Biochemist: The target is a bacterial ABM domain-containing protein: MAIVVKYDVQGMDASRYDEIIRQLAAIGQGEPDGRMYHICYGDSERLQVIDVFEDYDRLNAFGQQLLPILQRLGIEVQPEAIEVYNIIEGRAD

The starting minibinder is: NNYSPGEFRTRRFMFNLLSSIIKVLKPRAARKKREKATADGDRAAELQAEIEALETKIEELKAQAAEYQ

This is the structural model for those sequences.
Amino acid sequence: MAIVVKYDVQGMDASRYDEIIRQLAAIGQGEPDGRMYHICYGDSERLQVIDVFEDYDRLNAFGQQLLPILQRLGIEVQPEAIEVYNIIEGRAD
Amino acid sequence: NNYSPGEFRTRRFMFNLLSSIIKVLKPRAARKKREKATADGDRAAELQAEIEALETKIEELKAQAAEYQ
């Protein structure tokens, strides 16, 4: 069962976002198992994130890898997991 | 991907994530219990197994979340 995760992030600009991404990549979590989509959106001084995971176990495993990075950087995030009803893939050519 | 709470406690991230997953699973288990009430023998047994798996997972997640409080 696929899961949407909405991350409500406090005051995240592009440099803070890029640093999280860099540190995830440094531990082999730049393309974490079971994350189908990663979408970072919004104003570059107030970025937000939505992930889609293929199941809640993969989401749990990823969250455990992300936690120490958040702790070290002091970044506040409120996550919300939401059941996916449907995913329709688009065509972009 | 995301960033954690600043001085508000980054440890809340996992507690909130796991609690949110539990909020997805509980209604799913409840829906299967309602389906089971009107299902025939084979389907009812299948639903019972699914309900038990969900309830076991929910208890595991609660225990895990308690480690992050």

Where do they meet?

Structural biologist: All structures and binding outcomes here are computed, not measured. The binder's first helix lies between a target helix bearing Leu59, Leu67 and Leu70 and a target strand running from Val77 to Glu83. Binder Phe13, Met14, Leu17 and Ile21 form the hydrophobic center, while the second helix contributes Lys57, Gln64 and Tyr68.

Biochemist: With leucine 18 to phenylalanine, isoleucine 21 to valine and lysine 57 to arginine, does the binder become less sticky?

Structural biologist: Yes, far less, by prediction. Originally, binder Ile21 rests against target Tyr56 and Leu59, Lys57 forms a salt bridge with target Asp57, and Leu18 grazes target Asn60. The variant has no reliable placement, and no single substitution can be blamed.

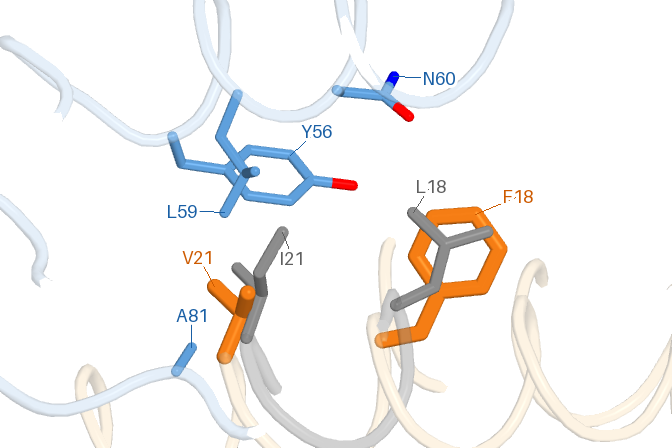
Isoleucine 21 to valine and leucine 18 to phenylalanine, with old side chains gray, new ones orange, and target Tyr56, Leu59 and Asn60 blue. The close-ups each come from a single predicted structure, whose polar contacts are dashed; the discussion ignores those that don't recur across predictions.

Biochemist: True or false: tyrosine 3 to isoleucine with isoleucine 21 to valine would boost affinity.

Structural biologist: False; predicted affinity falls sharply, and the binding geometry becomes uncertain. Binder Tyr3 only brushes target Glu76, so I suspect the shortening of Ile21, which could loosen packing against target Tyr56 and Leu59. The starting design stays.

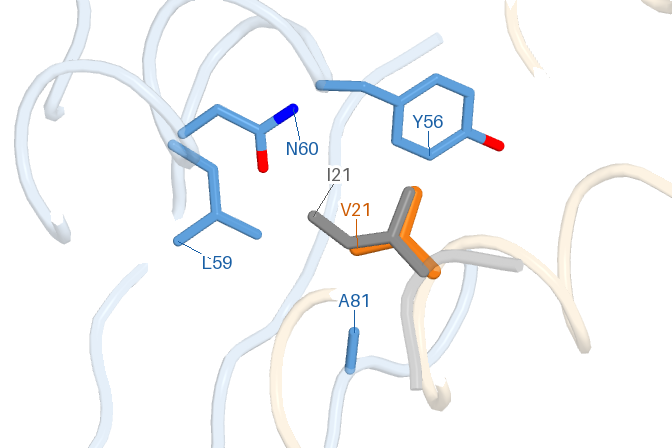
Isoleucine 21 to valine, beside target Tyr56 and Leu59.

Biochemist: If threonine 10 to alanine and asparagine 16 to leucine were the only differences, would binding remain the same?

Structural biologist: No, it is predicted to increase, making this the best design so far. Binder Thr10 touches target Leu70 and Gln71, whereas the smaller alanine meets Leu67 and Gln71. Binder Leu16 trades asparagine's hydrogen bond to target Gln78 for packing, and keeps the contact with target Pro79. Elsewhere, binder Glu7, Val24 and Tyr68 gain contacts with target Gln71, Met1 and Gln64 respectively, while Phe13 leaves target Gly63. The helix may settle differently, though this variant cannot apportion the credit.

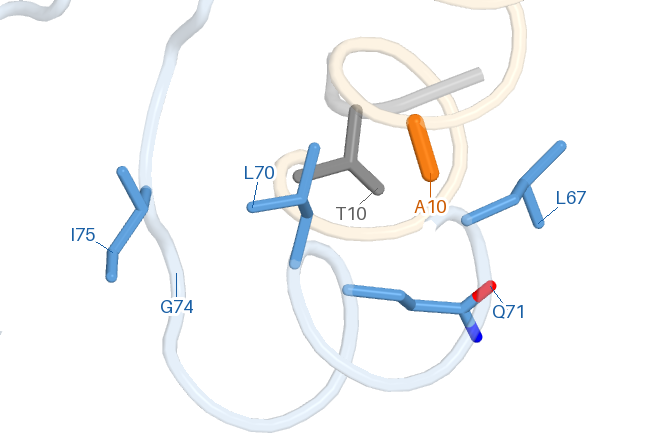
Threonine 10 to alanine, near target Leu67, Leu70 and Gln71.

Biochemist: With lysine replacing arginine 9, does that binder become less sticky?

Structural biologist: No, arginine 9 to lysine is predicted to make it stickier, and is carried forward. Both side chains lie against target Glu76, but lysine adds a hydrogen bond to the backbone of target Gly74. Its compact amino group probably fits that loop better while keeping the positive charge.

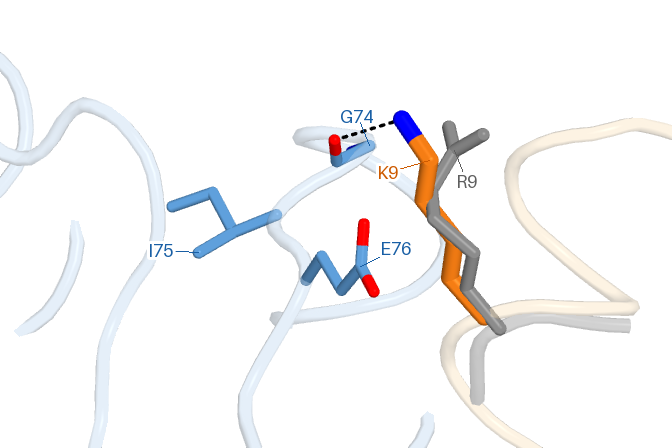
Arginine 9 to lysine, beside target Gly74, Ile75 and Glu76.

Biochemist: True or false: leucine 18 to isoleucine with glutamine 64 to methionine would raise affinity.

Structural biologist: False; computed affinity goes down. Either residue at binder position 18 only skims target Asn60. Binder Gln64, however, hydrogen-bonds to that asparagine, and methionine has no amide to do so. That loss plausibly outweighs a new contact between binder Ile21 and target Asn60.

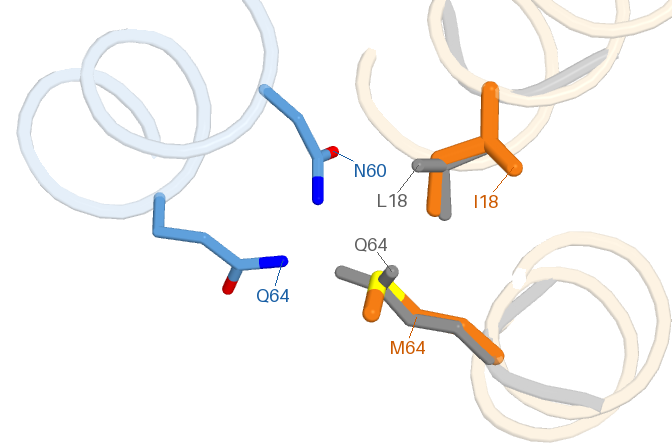
Glutamine 64 to methionine and leucine 18 to isoleucine, near target Asn60 and Gln64.

Biochemist: Would binding remain the same with glutamate 7 to aspartate, alanine 10 to tryptophan and phenylalanine 13 to isoleucine?

Structural biologist: No, it is expected to decrease greatly, and no dependable complex emerges. Binder Phe13 normally nestles among target Tyr7, Leu66, Leu70, Val77 and Pro79, while Glu7 and Ala10 meet target Gln71. Losing the ring could underfill that hydrophobic pocket, and tryptophan could crowd the target helix.

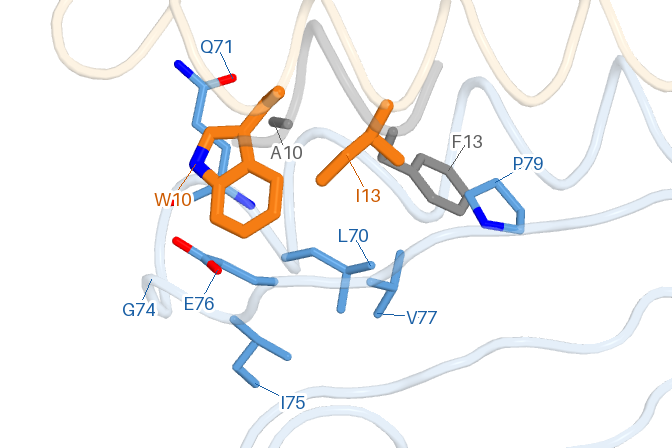
Phenylalanine 13 to isoleucine and alanine 10 to tryptophan, near target Leu70, Gln71, Val77 and Pro79.

Biochemist: Does alanine 29 to lysine make the binder less sticky?

Structural biologist: No, it is modelled as about equally sticky. Neither side chain has a lasting contact with the target, and alanine stays.

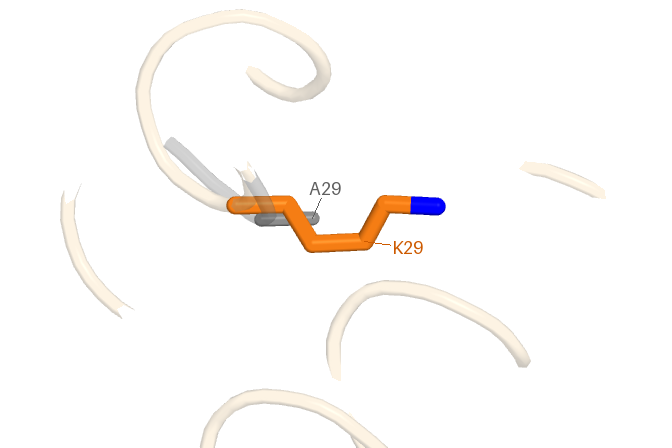
Alanine 29 to lysine, with no target residue close enough to draw.

Biochemist: True or false: leucine 17 to arginine with isoleucine 21 to phenylalanine would boost affinity.

Structural biologist: False; predicted affinity drops steeply, and the binder cannot be placed with confidence. Binder Leu17 and Ile21 ordinarily cover target Tyr56, Leu59 and Pro79. Burying a charge on that nonpolar surface is probably costly, and the rigid ring may not fit.

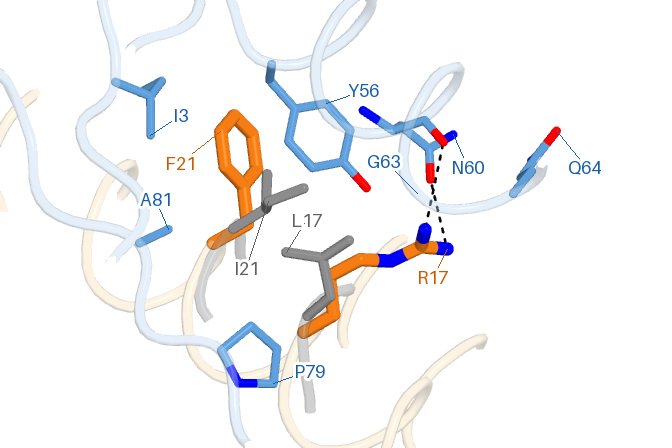
Leucine 17 to arginine and isoleucine 21 to phenylalanine, near target Tyr56, Asn60 and Pro79.

Biochemist: If lysine 36 to leucine and glutamate 59 to alanine were the only differences from the best design so far, would binding remain the same?

Structural biologist: Yes, roughly, in the prediction. Neither position engages the target steadily before or after, and neither substitution is kept.

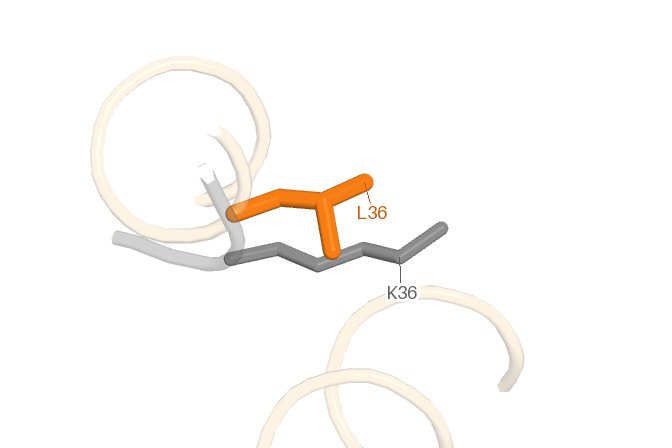
Lysine 36 to leucine, with no target residue near enough to show.

Biochemist: With aspartate 42 to glycine, glutamate 52 to alanine and glutamate 67 to glutamine, is the binder less sticky?

Structural biologist: No, its computed stickiness is about equal. These second-helix positions lose their negative charges but have no consistent target partner either way. The best design so far stands.

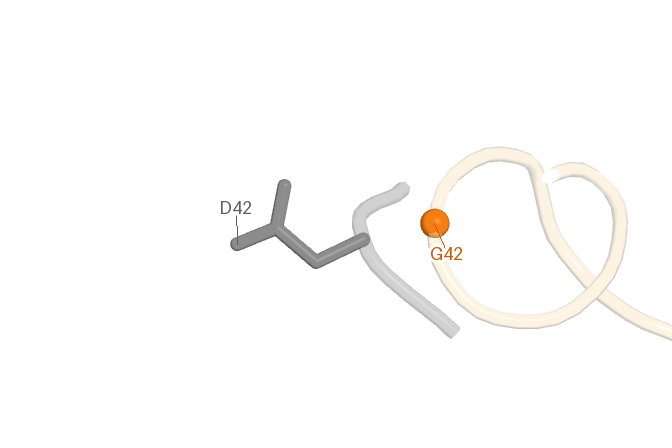
Aspartate 42 to glycine, with no target residue within drawing range.

Biochemist: True or false: lysine 9 to valine, isoleucine 21 to threonine and lysine 57 to glutamine would raise affinity.

Structural biologist: False; modelled affinity is far lower. Binder Val9 still touches target Glu76 but loses the bond to Gly74. The smaller, polar Thr21 keeps target Tyr56 but loses Leu59. Binder Gln57 gains a hydrogen bond to target Tyr56 while giving up the salt bridge to Asp57, and binder Met14 leaves target Gln64. Any of these losses could contribute.

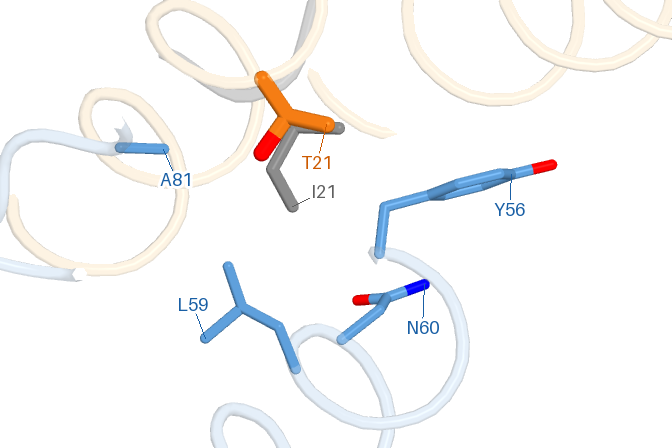
Isoleucine 21 to threonine, beside target Tyr56 and Leu59.

Biochemist: If glutamine 64 to serine were the only difference, would binding remain the same?

Structural biologist: No, it is predicted to decrease. The hydrogen bond to target Asn60 disappears, with no steady contact replacing it. Serine is polar but short, and methionine is long but nonpolar, so this binder position seems to need both reach and a hydrogen-bonding tip.

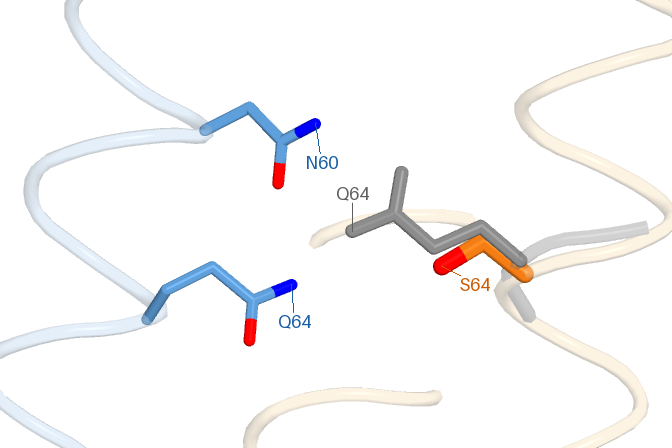
Glutamine 64 to serine, near target Asn60 and Gln64.

Biochemist: Do alanine 10 to serine, leucine 17 to tyrosine and leucine 18 to threonine make the binder less sticky?

Structural biologist: Yes, much less by prediction, with no trustworthy bound arrangement. All three add hydroxyl groups at nonpolar positions. Tyrosine may be too bulky for the place of binder Leu17 between target Leu59 and Pro79, but its effect is not isolated.

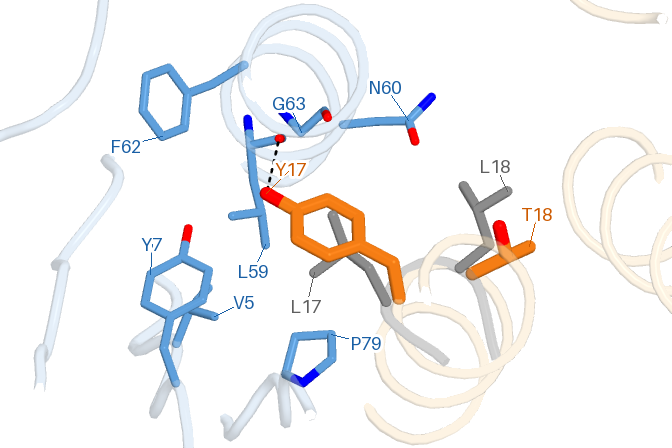
Leucine 17 to tyrosine and leucine 18 to threonine, near target Leu59, Asn60 and Pro79.

Biochemist: True or false: lysine 9 to arginine with alanine 10 to threonine would boost affinity.

Structural biologist: False; predicted affinity falls a long way. Binder Arg9 lacks the bond to target Gly74. Thr10 hydrogen-bonds to target Gln71 but exchanges target Leu67 for Leu70. Binder Glu7 and Tyr68 lose target Gln71 and Leu67 respectively, and a salt bridge between binder Arg12 and target Glu76 breaks.

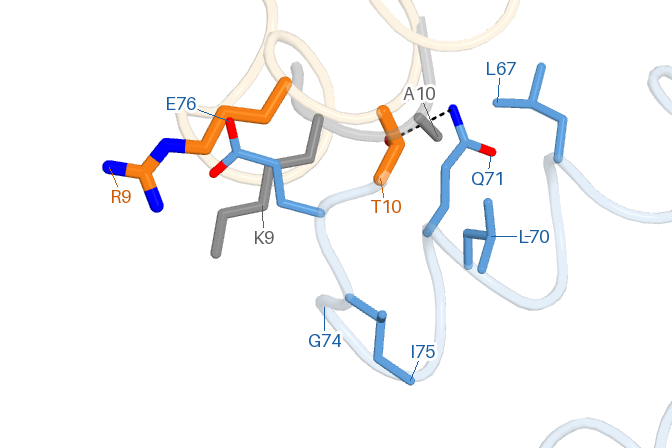
Alanine 10 to threonine and lysine 9 to arginine, near target Leu67, Gln71, Gly74 and Glu76.

Biochemist: If alanine 10 to threonine were the only difference from the best design so far, would binding remain the same?

Structural biologist: No, a large decrease is computed, so alanine matters in its own right. Threonine again meets target Leu70 instead of Leu67, and binder Phe13 regains target Gly63. Binder Glu7 loses target Gln71, Lys9 its bond to target Gly74, and Arg12 its salt bridge. I infer that the branched side chain nudges the helix, disturbing its neighbors' contacts.

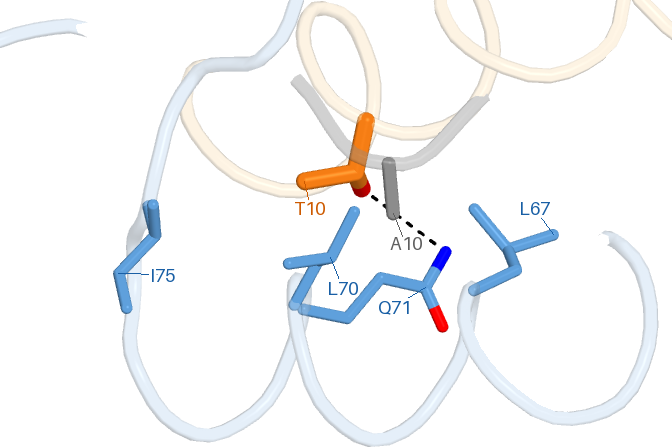
Alanine 10 to threonine, beside target Leu67, Leu70 and Gln71.

Biochemist: With alanine 10 to tyrosine, methionine 14 to glutamine and tyrosine 68 to serine, does the binder become less sticky?

Structural biologist: Yes, it is predicted to be far less sticky, and its position is uncertain. All three original residues touch target Leu67. Crowding at position 10, polarity at 14 and a missing ring at 68 could each spoil the binder's packing there.

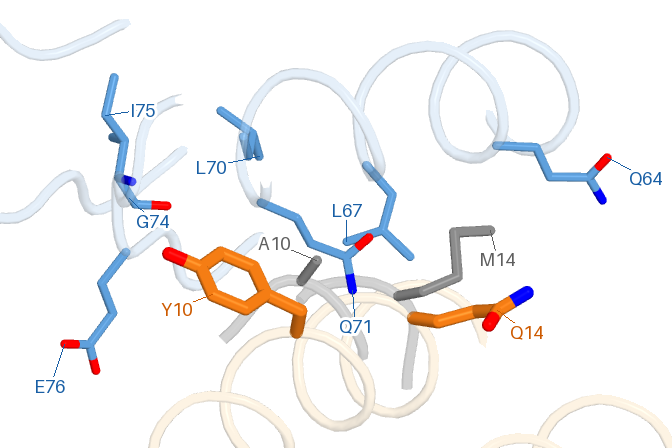
Alanine 10 to tyrosine and methionine 14 to glutamine, near target Gln64, Leu67 and Gln71.

Biochemist: True or false: phenylalanine 8 to arginine, proline 27 to arginine and alanine 53 to arginine would boost affinity.

Structural biologist: True, predicted affinity goes up, and all three are kept. Contacts do not explain it, since none of these positions steadily touches the target before or after. Replacing proline may stabilize the helix. Positive charge might also suit this acidic target, although earlier shifts in that direction make little difference.

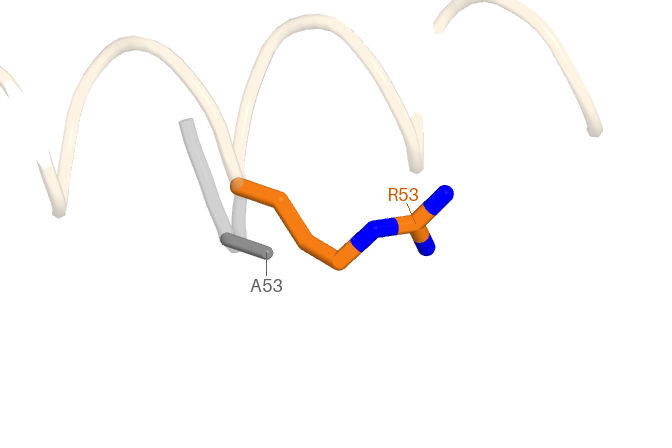
Alanine 53 to arginine, with no target residue close enough to appear.

Biochemist: Which design is best overall?

Structural biologist: That variant, which is predicted to bind far better than the start. It carries Arg8, Lys9, Ala10, Leu16, Arg27 and Arg53: NNYSPGERKARRFMFLLLSSIIKVLKRRAARKKREKATADGDRAAELQAEIERLETKIEELKAQAAEYQ

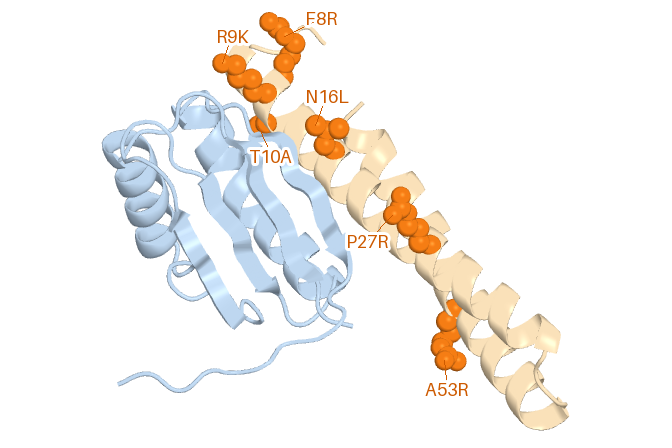
The final complex, with the target pale blue, the binder pale orange, and side chains that differ from the start as orange spheres.

Biochemist: What does this target want from a binder?

Structural biologist: The predictions favor a hydrophobic helical face, with aromatic Phe13 in the pocket by target Tyr7, Met14 against target Leu67, and aliphatic Leu17 and Ile21 over target Leu59. Leu16 lies beside target Pro79. Support for these comes from contacts and combined substitutions.

Single substitutions give clearer preferences: small alanine over threonine at binder position 10, lysine at 9 to reach the backbone of target Gly74, and glutamine at 64 to reach target Asn60. Around that center, binder Ser20 hydrogen-bonds to the backbone of target Ala81, and salt bridges join Arg12 to target Glu76, Arg28 and Arg31 to target Glu83, and Lys57 to target Asp57.

The predictions disfavor added bulk at position 10, variants that resize the central hydrophobic residues or make them polar, and side chains that give up the hydrogen bonds at positions 9 and 64.